# Designing a nanobody against an S4 RNA-binding domain

The surface this nanobody covers is mostly β-strand, with aromatic and aliphatic side chains flanked by charged loops and a little helix. It belongs to the S4 RNA-binding domain of tyrosine–tRNA ligase from Lactobacillus acidophilus.

The target sequence is: KNIVDFLVDTKIEPSKRQAREDVKNGAIYVNGDREQSVDFEVDPSSAFDGKYVIIRKGKRKYTLVTI

The starting nanobody, 126 residues long, is: DVQLVESGGGLVQAGGSLRLSCAASGFTISDDIMYWGRQAPGKGREWVSGIIPVFGLLAYASSVKGRFTISRDNAKNTLYLQMNNLKPEDTALYYCVKARYDPVNPKILEFTDDYWGQGTQVTVSS

Structure prediction before any mutation:
């Protein structure tokens, strides 16, 4: 699943527009790594144990999603 | 009161190893989300490694994966970070965090920092 759709579907972001902005601006971290490509794919190869993705938005808030 | 006390930092040559400890009191670590963060001078806080017990998950930032190992000893109520093959860029104040979390649904868990310690300094010389 594309990172923009992933962020909206999980309600981490309120809209695709905001999600694209936050990714491009470097506010989104996937499993501890800053991700700035709006084409990034969230799939089992980018997940801990093939199942778990930890998203940080901002400084101290984390969302763990089971995919 | 919840208290987290880090120890084990120090000055080490590049390629060396250190083991950090985080002694916890005021709560039992076995069921809680806990993680190590670090902060270098002039940089923002960086998430390093965490334990998420509800999923049996040990998670590592890509910059430390393969070099650092997180563990805990529930009998001693202590969290550890074994750091091998240390590099100058690992130089930072390392701190442990107890996170507060809320399950949103079976697939989504939100967590935020609740308590953190004062930290222990790790300095890696070239």
């Amino acid at each position: 699943k594309n990172i923009v759709d992933f962020l909206v579907d999980t309600k981490i972001e309120p809209s695709k527009r905001q999600a694209r902005e936050d990714v491009k601006n470097g506010a989104i971290y996937v499993n501890g790594d800053r991700e700035q490509s709006v084409d990034f794919e969230v799939d089992p190869s980018s997940a801990f144990d093939g199942k778990y993705v930890i998203i940080r938005k901002g400084k101290r808030k984390y969302t763990l999603v089971t995919i | 009161d919840v208290q987290l006390v880090e120890s084990g930092g120090g000055l080490v040559q590049a390629g060396g190893s250190l083991r950090l400890s985080c002694a916890a009191s005021g709560f039992t670590i076995s069921d809680d989300i806990m993680y190590w963060g670090r902060q270098a001078p002039g940089k923002g806080r960086e998430w390093v490694s965490g334990i998420i017990p509800v999923f049996g998950l040990l998670a590592y930032a890509s910059s430390v994966k393969g070099r650092f190992t997180i563990s805990r000893d529930n009998a001693k109520n202590t969290l550890y970070l074994q750091m091998n093959n240390l590099k100058p860029e690992d130089t930072a104040l390392y701190y442990c965090v107890k996170a507060r979390y809320d399950p949103v649904n079976p697939k989504i868990l939100e967590f935020t920092d609740d308590y953190w310690g004062q930290g222990t300094q790790v300095t890696v010389s070239s």

Residues are numbered sequentially along each chain, without an antibody numbering scheme. All structures and binding effects here are computed, and it would take experiments to confirm them. Each step edits the incumbent, the best design so far, and is judged against it. Edited positions always belong to the binder.

## 1. F111I

Does F111I make the nanobody bind the target better? No, predicted binding is far worse, and the starting design stays.

F111, in CDR3, rests against target I54 and Y62 while its backbone hydrogen-bonds to that of Y62. With isoleucine, the complex cannot be modelled reliably, so there are no new contacts to read. A smaller, branched side chain probably cannot replace the flat ring across these residues.

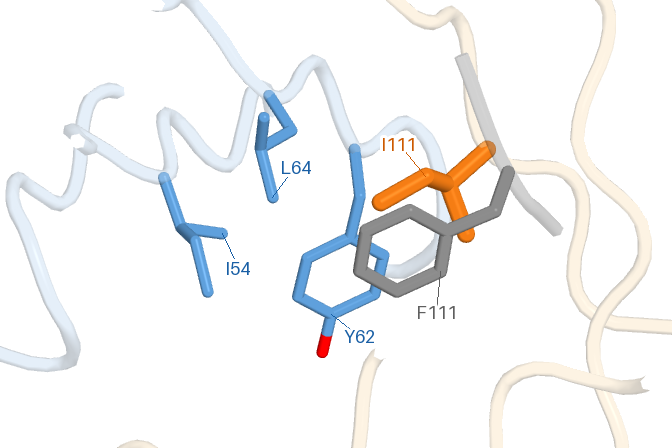
F111I beside target I54, Y62 and L64, with the old side chain gray, the new one orange and target residues blue. Here and below, any dashes link polar atoms that lie close in one sampled model; a bond that most other predictions lack is treated as absent in the text.

## 2. F55W/L57M

Would you keep the F55W/L57M variant or drop it? Drop it; predicted binding suffers.

Both positions lie in CDR2, where F55 touches target Y52 and L64, and L57 touches target F48 and Y52. The variant has no dependable placement on the target. The bulkier ring or the more flexible methionine could upset this hydrophobic patch, but the step cannot separate them.

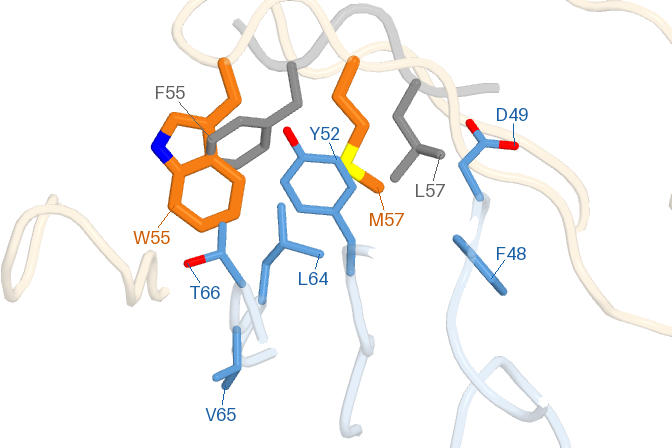
F55W and L57M near target F48, Y52 and L64.

## 3. Y35W/F55Y

Does Y35W/F55Y make the binder–target association less stable? No, the predicted association becomes more stable, and this variant becomes the incumbent.

Position 35, in CDR1, still lies against target Y62, and position 55 still meets target Y52 and L64. Binder I108 loses touch with target V65. Tryptophan offers a broader aromatic face, while tyrosine adds a hydroxyl to the existing ring. Either might improve the fit, and this step alone credits neither.

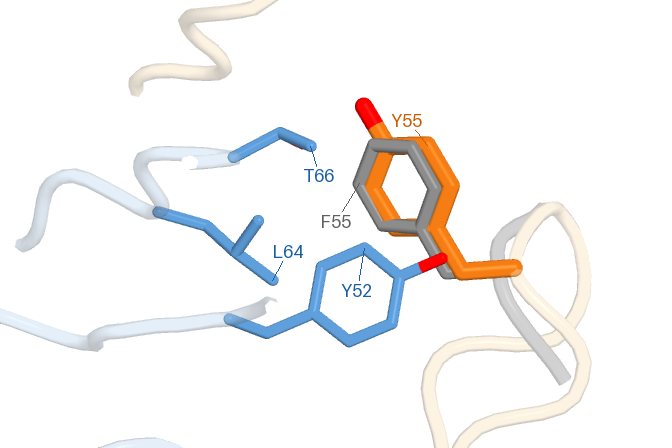
F55Y with target Y52, L64 and T66.

## 4. A59G/D113G

If the incumbent acquires A59G/D113G, which way does binding move? Sharply downward, the prediction says, so neither edit is kept.

A59, in CDR2, sets its methyl group against target F48. In the incumbent, CDR3's D113 lies along target R60, forming a salt bridge and a hydrogen bond involving the backbone. The double glycine variant yields no trustworthy complex. Removing both side chains and loosening the backbone could plausibly harm either site.

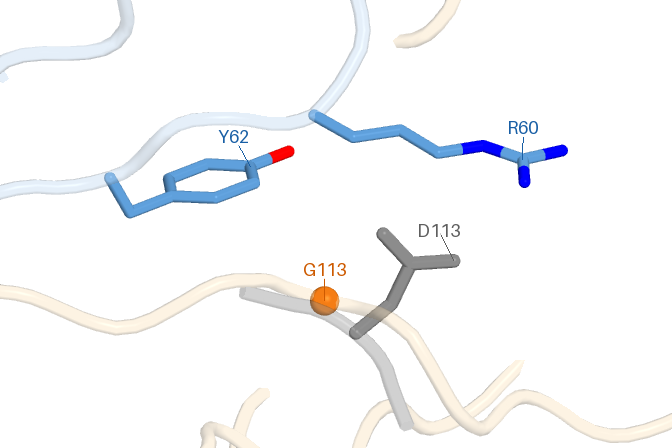
D113G near target R60 and Y62.

## 5. A59F

Is A59F affinity-enhancing, affinity-reducing or affinity-neutral? It is predicted to be affinity-reducing, and alanine stays.

Phenylalanine keeps the contact with target F48 and also reaches target I54, but binder T112 loses its hydrogen bond to the backbone of target R60. The large ring may nudge the nanobody out of position. Reaching more of the target does not necessarily make a better fit.

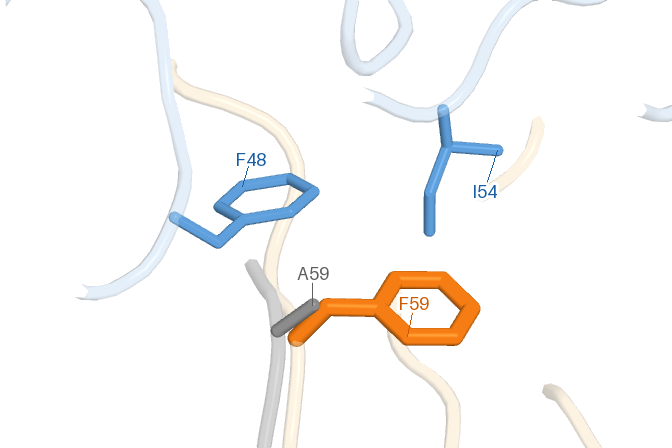
A59F beside target F48 and I54.

## 6. Y55F/L57K/D113H

Compared with the incumbent, does Y55F/L57K/D113H have improved binding? No, predicted binding declines steeply, and the variant is discarded.

No reliable arrangement of the two proteins emerges. Position 55 loses its hydroxyl, lysine brings a charge to the spot beside target F48 and Y52, and histidine removes the negative partner of target R60. The last two look chemically costly, though their shares are unknown.

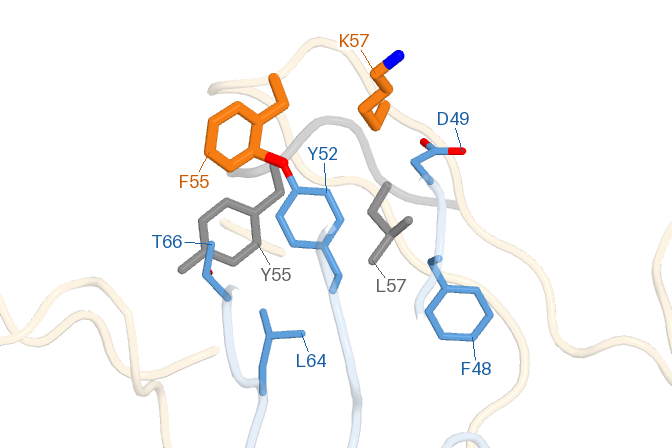
L57K and Y55F near target F48, Y52 and L64.

## 7. D102R

Does D102R make the nanobody bind better? Yes, predicted binding goes up, and D102R joins Y35W/F55Y in the incumbent.

Neither aspartate nor arginine at this CDR3 position makes a lasting contact with the target, so contacts do not explain the gain. Reversing the charge might influence the loop's shape or its longer-range electrostatics.

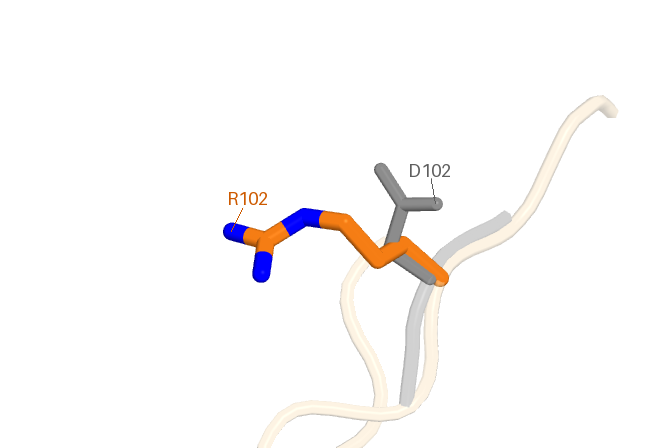
D102R, with no target residue close enough to be drawn.

## 8. K107W/D113Q

Should K107W/D113Q be kept or dropped? Dropped; binding is predicted to weaken.

At CDR3 position 107, tryptophan preserves the backbone hydrogen bond with target T66 but lacks lysine's snug contact there. Neutral Q113 only grazes target R60 and Y62, giving up the salt bridge, and binder T112 loses its bond to R60. Framework residues R45 and W47 gain contacts with target R56 and Y62, respectively, which apparently do not compensate.

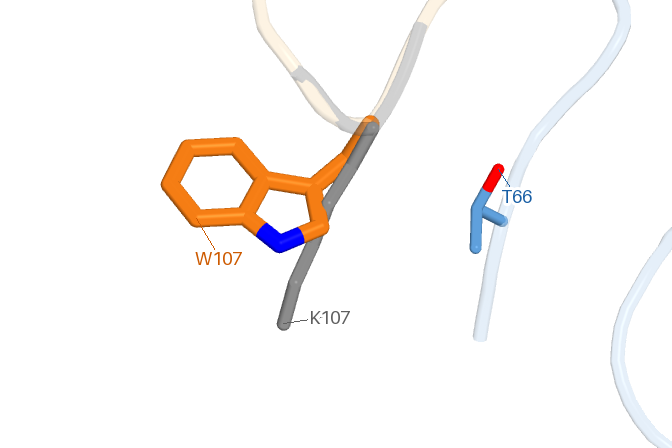
K107W beside target T66.

## 9. D31N

Does D31N make the association less stable? No, predicted stability is about the same, and the incumbent is unchanged.

This CDR1 position has no persistent target contact as either acid or amide, which fits the indifference. The framework contacts of R45 with target R56 and W47 with target Y62 appear again, without any evident benefit.

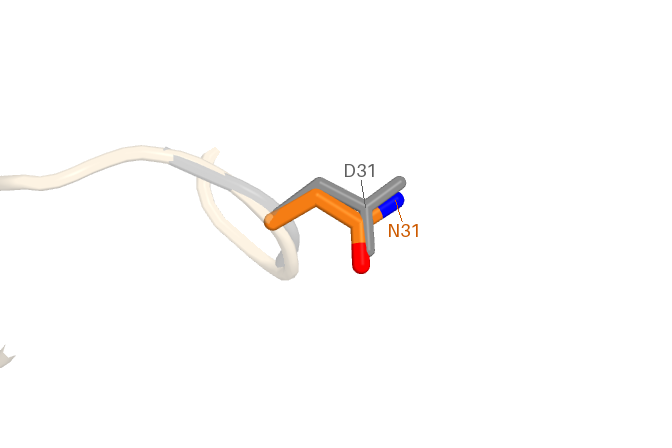
D31N, with no target residue near enough to show.

## 10. W35Y

Suppose the incumbent takes on W35Y: where does binding go? Downward, according to the prediction, so tryptophan stays.

Tyrosine still touches target Y62, and the same framework contacts appear, but binder D113 loses its salt bridge with target R60. This lone reversal isolates one edit from step 3 and shows that W35 helps in the current design. Its larger ring may also steady the neighbouring part of the interface.

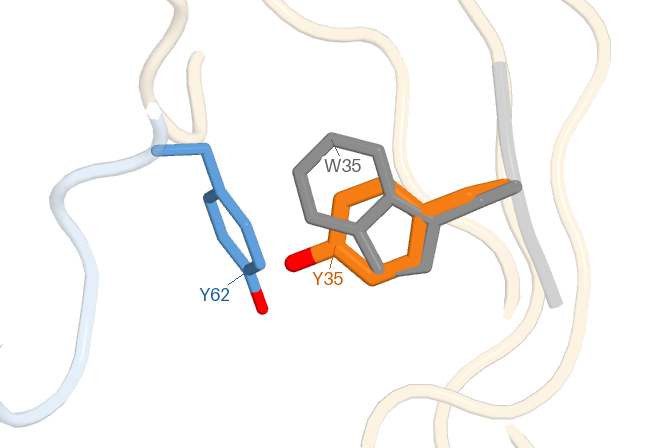
W35Y beside target Y62.

## 11. D31N/V54L/P103L

Does D31N/V54L/P103L enhance affinity, reduce it or leave it alone? It enhances predicted affinity, and all three edits enter the incumbent.

These positions, in CDR1, CDR2 and CDR3 respectively, make no sustained target contact before or after. Elsewhere, binder I108 regains target V65, and binder L109 settles against target L64. The effect seems indirect, perhaps a reseating of CDR3. Since D31N alone changes little, the leucines or the combination are likelier causes.

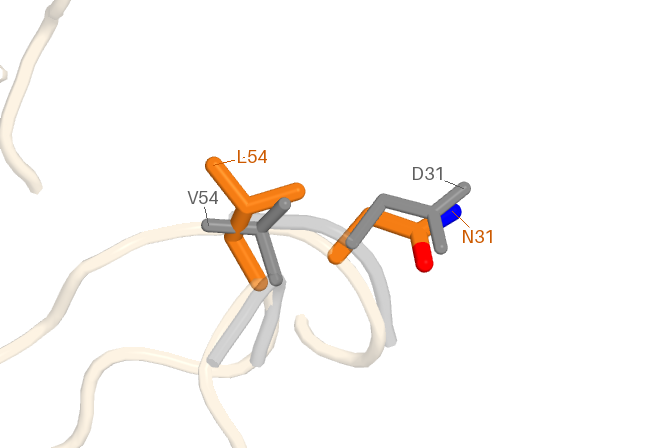
D31N and V54L, with no target residue close enough to appear.

## 12. Y55H/L57F/D113G

Does Y55H/L57F/D113G bind better than the incumbent? No, predicted binding declines, and the edits are set aside.

H55 keeps target Y52 but loses target L64, which F57 now reaches in addition to F48 and Y52. G113 no longer holds target R60. The hydrophobic contacts just gained by binder I108 and L109 also disappear. Extra reach in CDR2 apparently cannot offset these losses.

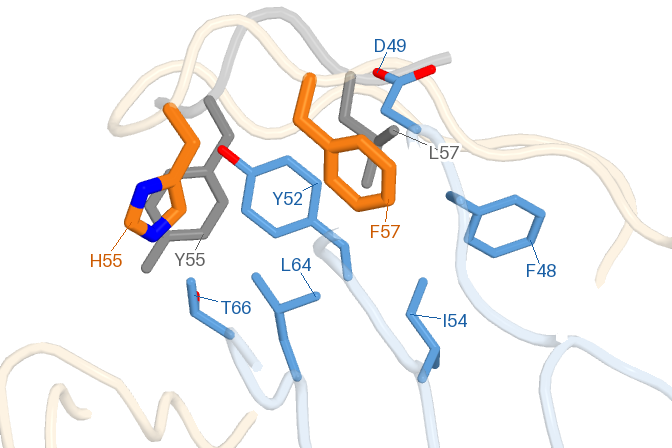
L57F and Y55H near target F48, Y52, I54 and L64.

## 13. L54G/Y55F/I108T

Is binding any better with L54G/Y55F/I108T? No, it is predicted to be much worse, and the incumbent stands.

Position 54 remains out of contact, and F55 meets the same target residues as tyrosine. The clearest change is in CDR3: I108 nestles against target T10 and V65, whereas T108 only brushes target T63 and L64. Binder L109 also loses its close fit against L64. A smaller, polar residue likely suits this site poorly, although glycine's flexibility or the missing hydroxyl at 55 may contribute.

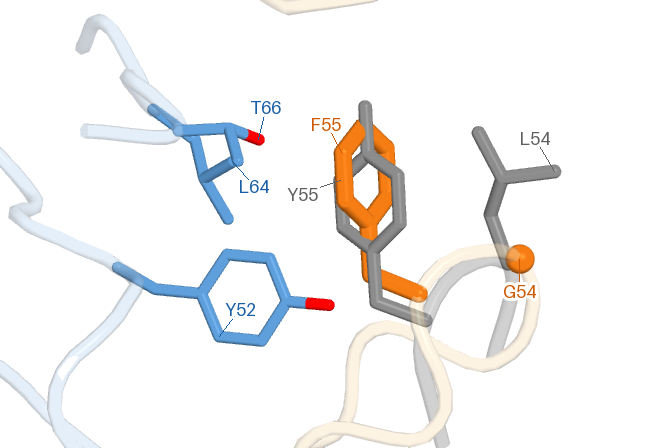
Y55F and L54G near target Y52, L64 and T66.

## 14. K107P/T112S/D113E

Would you keep or drop K107P/T112S/D113E? Drop it; predicted binding suffers badly.

P107 retains both the backbone bond and the close contact with target T66. S112 loses threonine's hydrogen bond to target R60, and E113 keeps a backbone-mediated bond to R60 but forms no salt bridge. Binder I108 also leaves target V65. Glutamate has aspartate's charge with a longer reach, so geometry may matter here, though proline and serine could also be reshaping the loop.

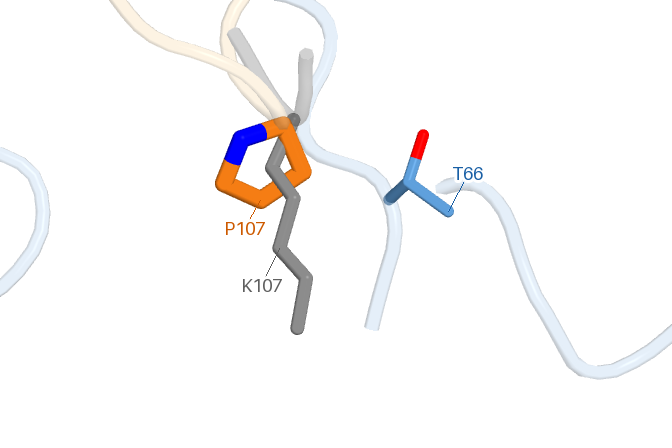
K107P beside target T66.

## 15. L57M

Does L57M destabilise the association? Yes, the modelled association becomes less stable, so leucine remains.

Methionine keeps target F48 and Y52 and extends to I54 and L64. Meanwhile, binder L109 loses its close fit against L64. The longer, flexible chain may intrude on space that CDR3 uses. The result also suggests that L57M contributes to the decline in step 2.

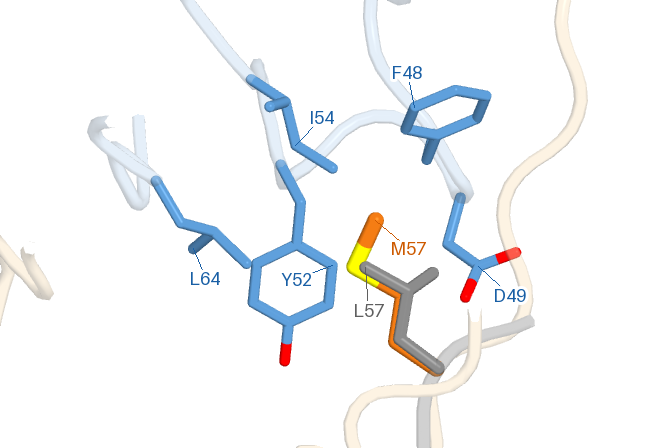
L57M among target F48, Y52, I54 and L64.

## 16. W35Y/F111W

Which way would W35Y/F111W move the incumbent's binding? Far downward in the prediction, so it is not carried forward.

Y35 adds a hydrogen bond to target Y62, and W111 preserves phenylalanine's contacts with target I54 and Y62. Binder R45 and W116 pick up target R56 and R60, respectively, but binder I108 and L109 slip off the target's V65 and L64 side chains. The larger ring at 111 may displace CDR3. However, W35Y is unfavourable alone in step 10, so F111W cannot take all the blame.

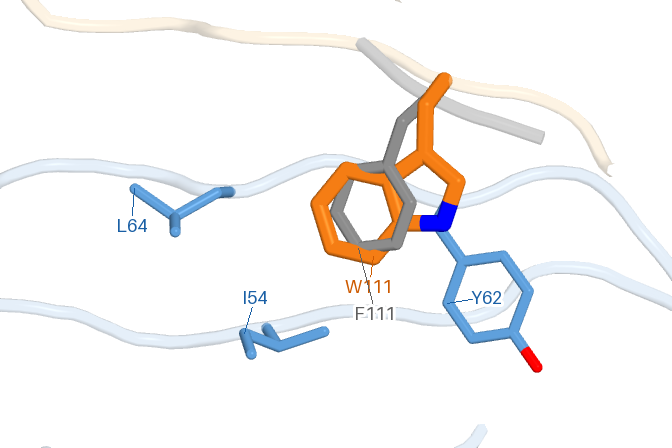
F111W with target I54, Y62 and L64.

## 17. P106R/D113K

How would you classify the effect of P106R/D113K on affinity? It reduces predicted affinity, and the incumbent is retained.

In CDR3, P106 lightly touches target T66, whereas R106 makes no lasting contact. K113 puts a positive charge where target R60 had an acidic partner, and it disengages. Binder D114 takes over the salt bridge, perhaps softening the loss, and R45 bonds to target R56. Binder I108 and L109 again lose their hydrophobic hold on target V65 and L64.

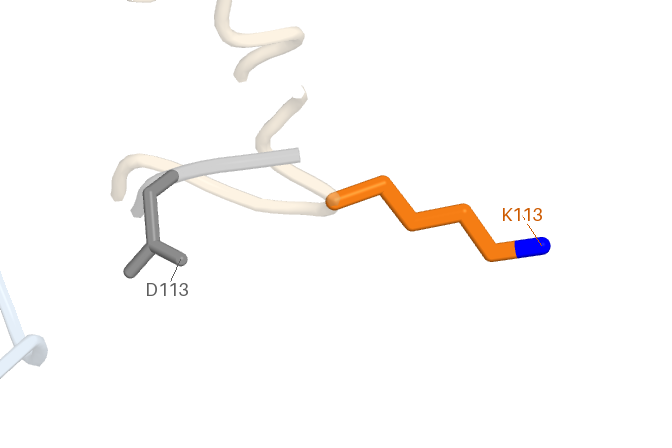
D113K, with the old binder laid onto the new pose and no target residue close enough to be drawn.

## 18. W35Y/Y55F/F111W

Set against the incumbent, does W35Y/Y55F/F111W improve binding? No, predicted binding falls a long way, and the variant is dropped.

As in step 16, Y35 hydrogen-bonds to target Y62 and W111 keeps phenylalanine's partners. F55 still touches target Y52 and L64. Yet the same hydrophobic contacts of binder I108 and L109 vanish, along with the salt bridge from D113 to target R60. Preserving contacts at the edited positions seems insufficient when their neighbours let go.

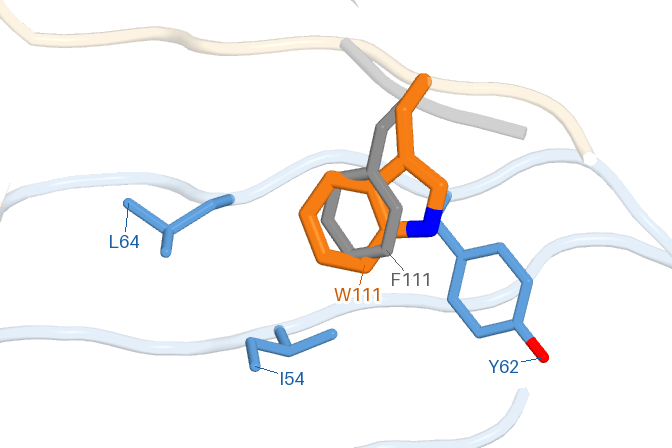
F111W next to target I54, Y62 and L64.

## What this target wants from a binder

The best design is the incumbent from step 11, carrying D31N/Y35W/V54L/F55Y/D102R/P103L. It is predicted to bind far better than the start, and its interface is modelled with confidence.

Its sequence is: DVQLVESGGGLVQAGGSLRLSCAASGFTISNDIMWWGRQAPGKGREWVSGIIPLYGLLAYASSVKGRFTISRDNAKNTLYLQMNNLKPEDTALYYCVKARYRLVNPKILEFTDDYWGQGTQVTVSS

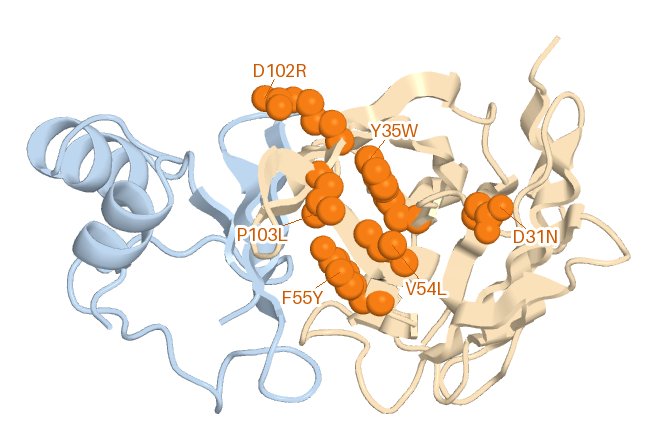
The whole final complex, with the target pale blue, the binder pale orange and the side chains that differ from the start as orange spheres.

The predictions favor a CDR3 that runs along the target's strand, with binder K107, L109 and F111 making backbone hydrogen bonds to target T66, L64 and Y62. Hydrophobic side chains complete the fit: I108 against target T10 and V65, L109 against L64, and phenylalanine at 111 against I54 and Y62. At the loop's end, they favor threonine at 112 and aspartate at 113 to hold target R60, though edits there always come with others.

Around this strand, the predictions favor tryptophan at 35 against target Y62, an aromatic ring at 55 over Y52 and L64, leucine at 57 against F48 and Y52, and a small alanine at 59 beside F48. Binder W47, I52 and S62 add contacts that no step tests, the last a hydrogen bond to target D33. Outside the contact surface, R102 and the N31/L54/L103 combination are worth retaining.

The predictions discourage isoleucine at 111, tyrosine at 35, methionine at 57 and phenylalanine at 59. Combinations that enlarge 111, put a polar residue at 108 or replace D113 also fare poorly. Above all, they disfavor gaining a local contact at the cost of CDR3's fit along the target.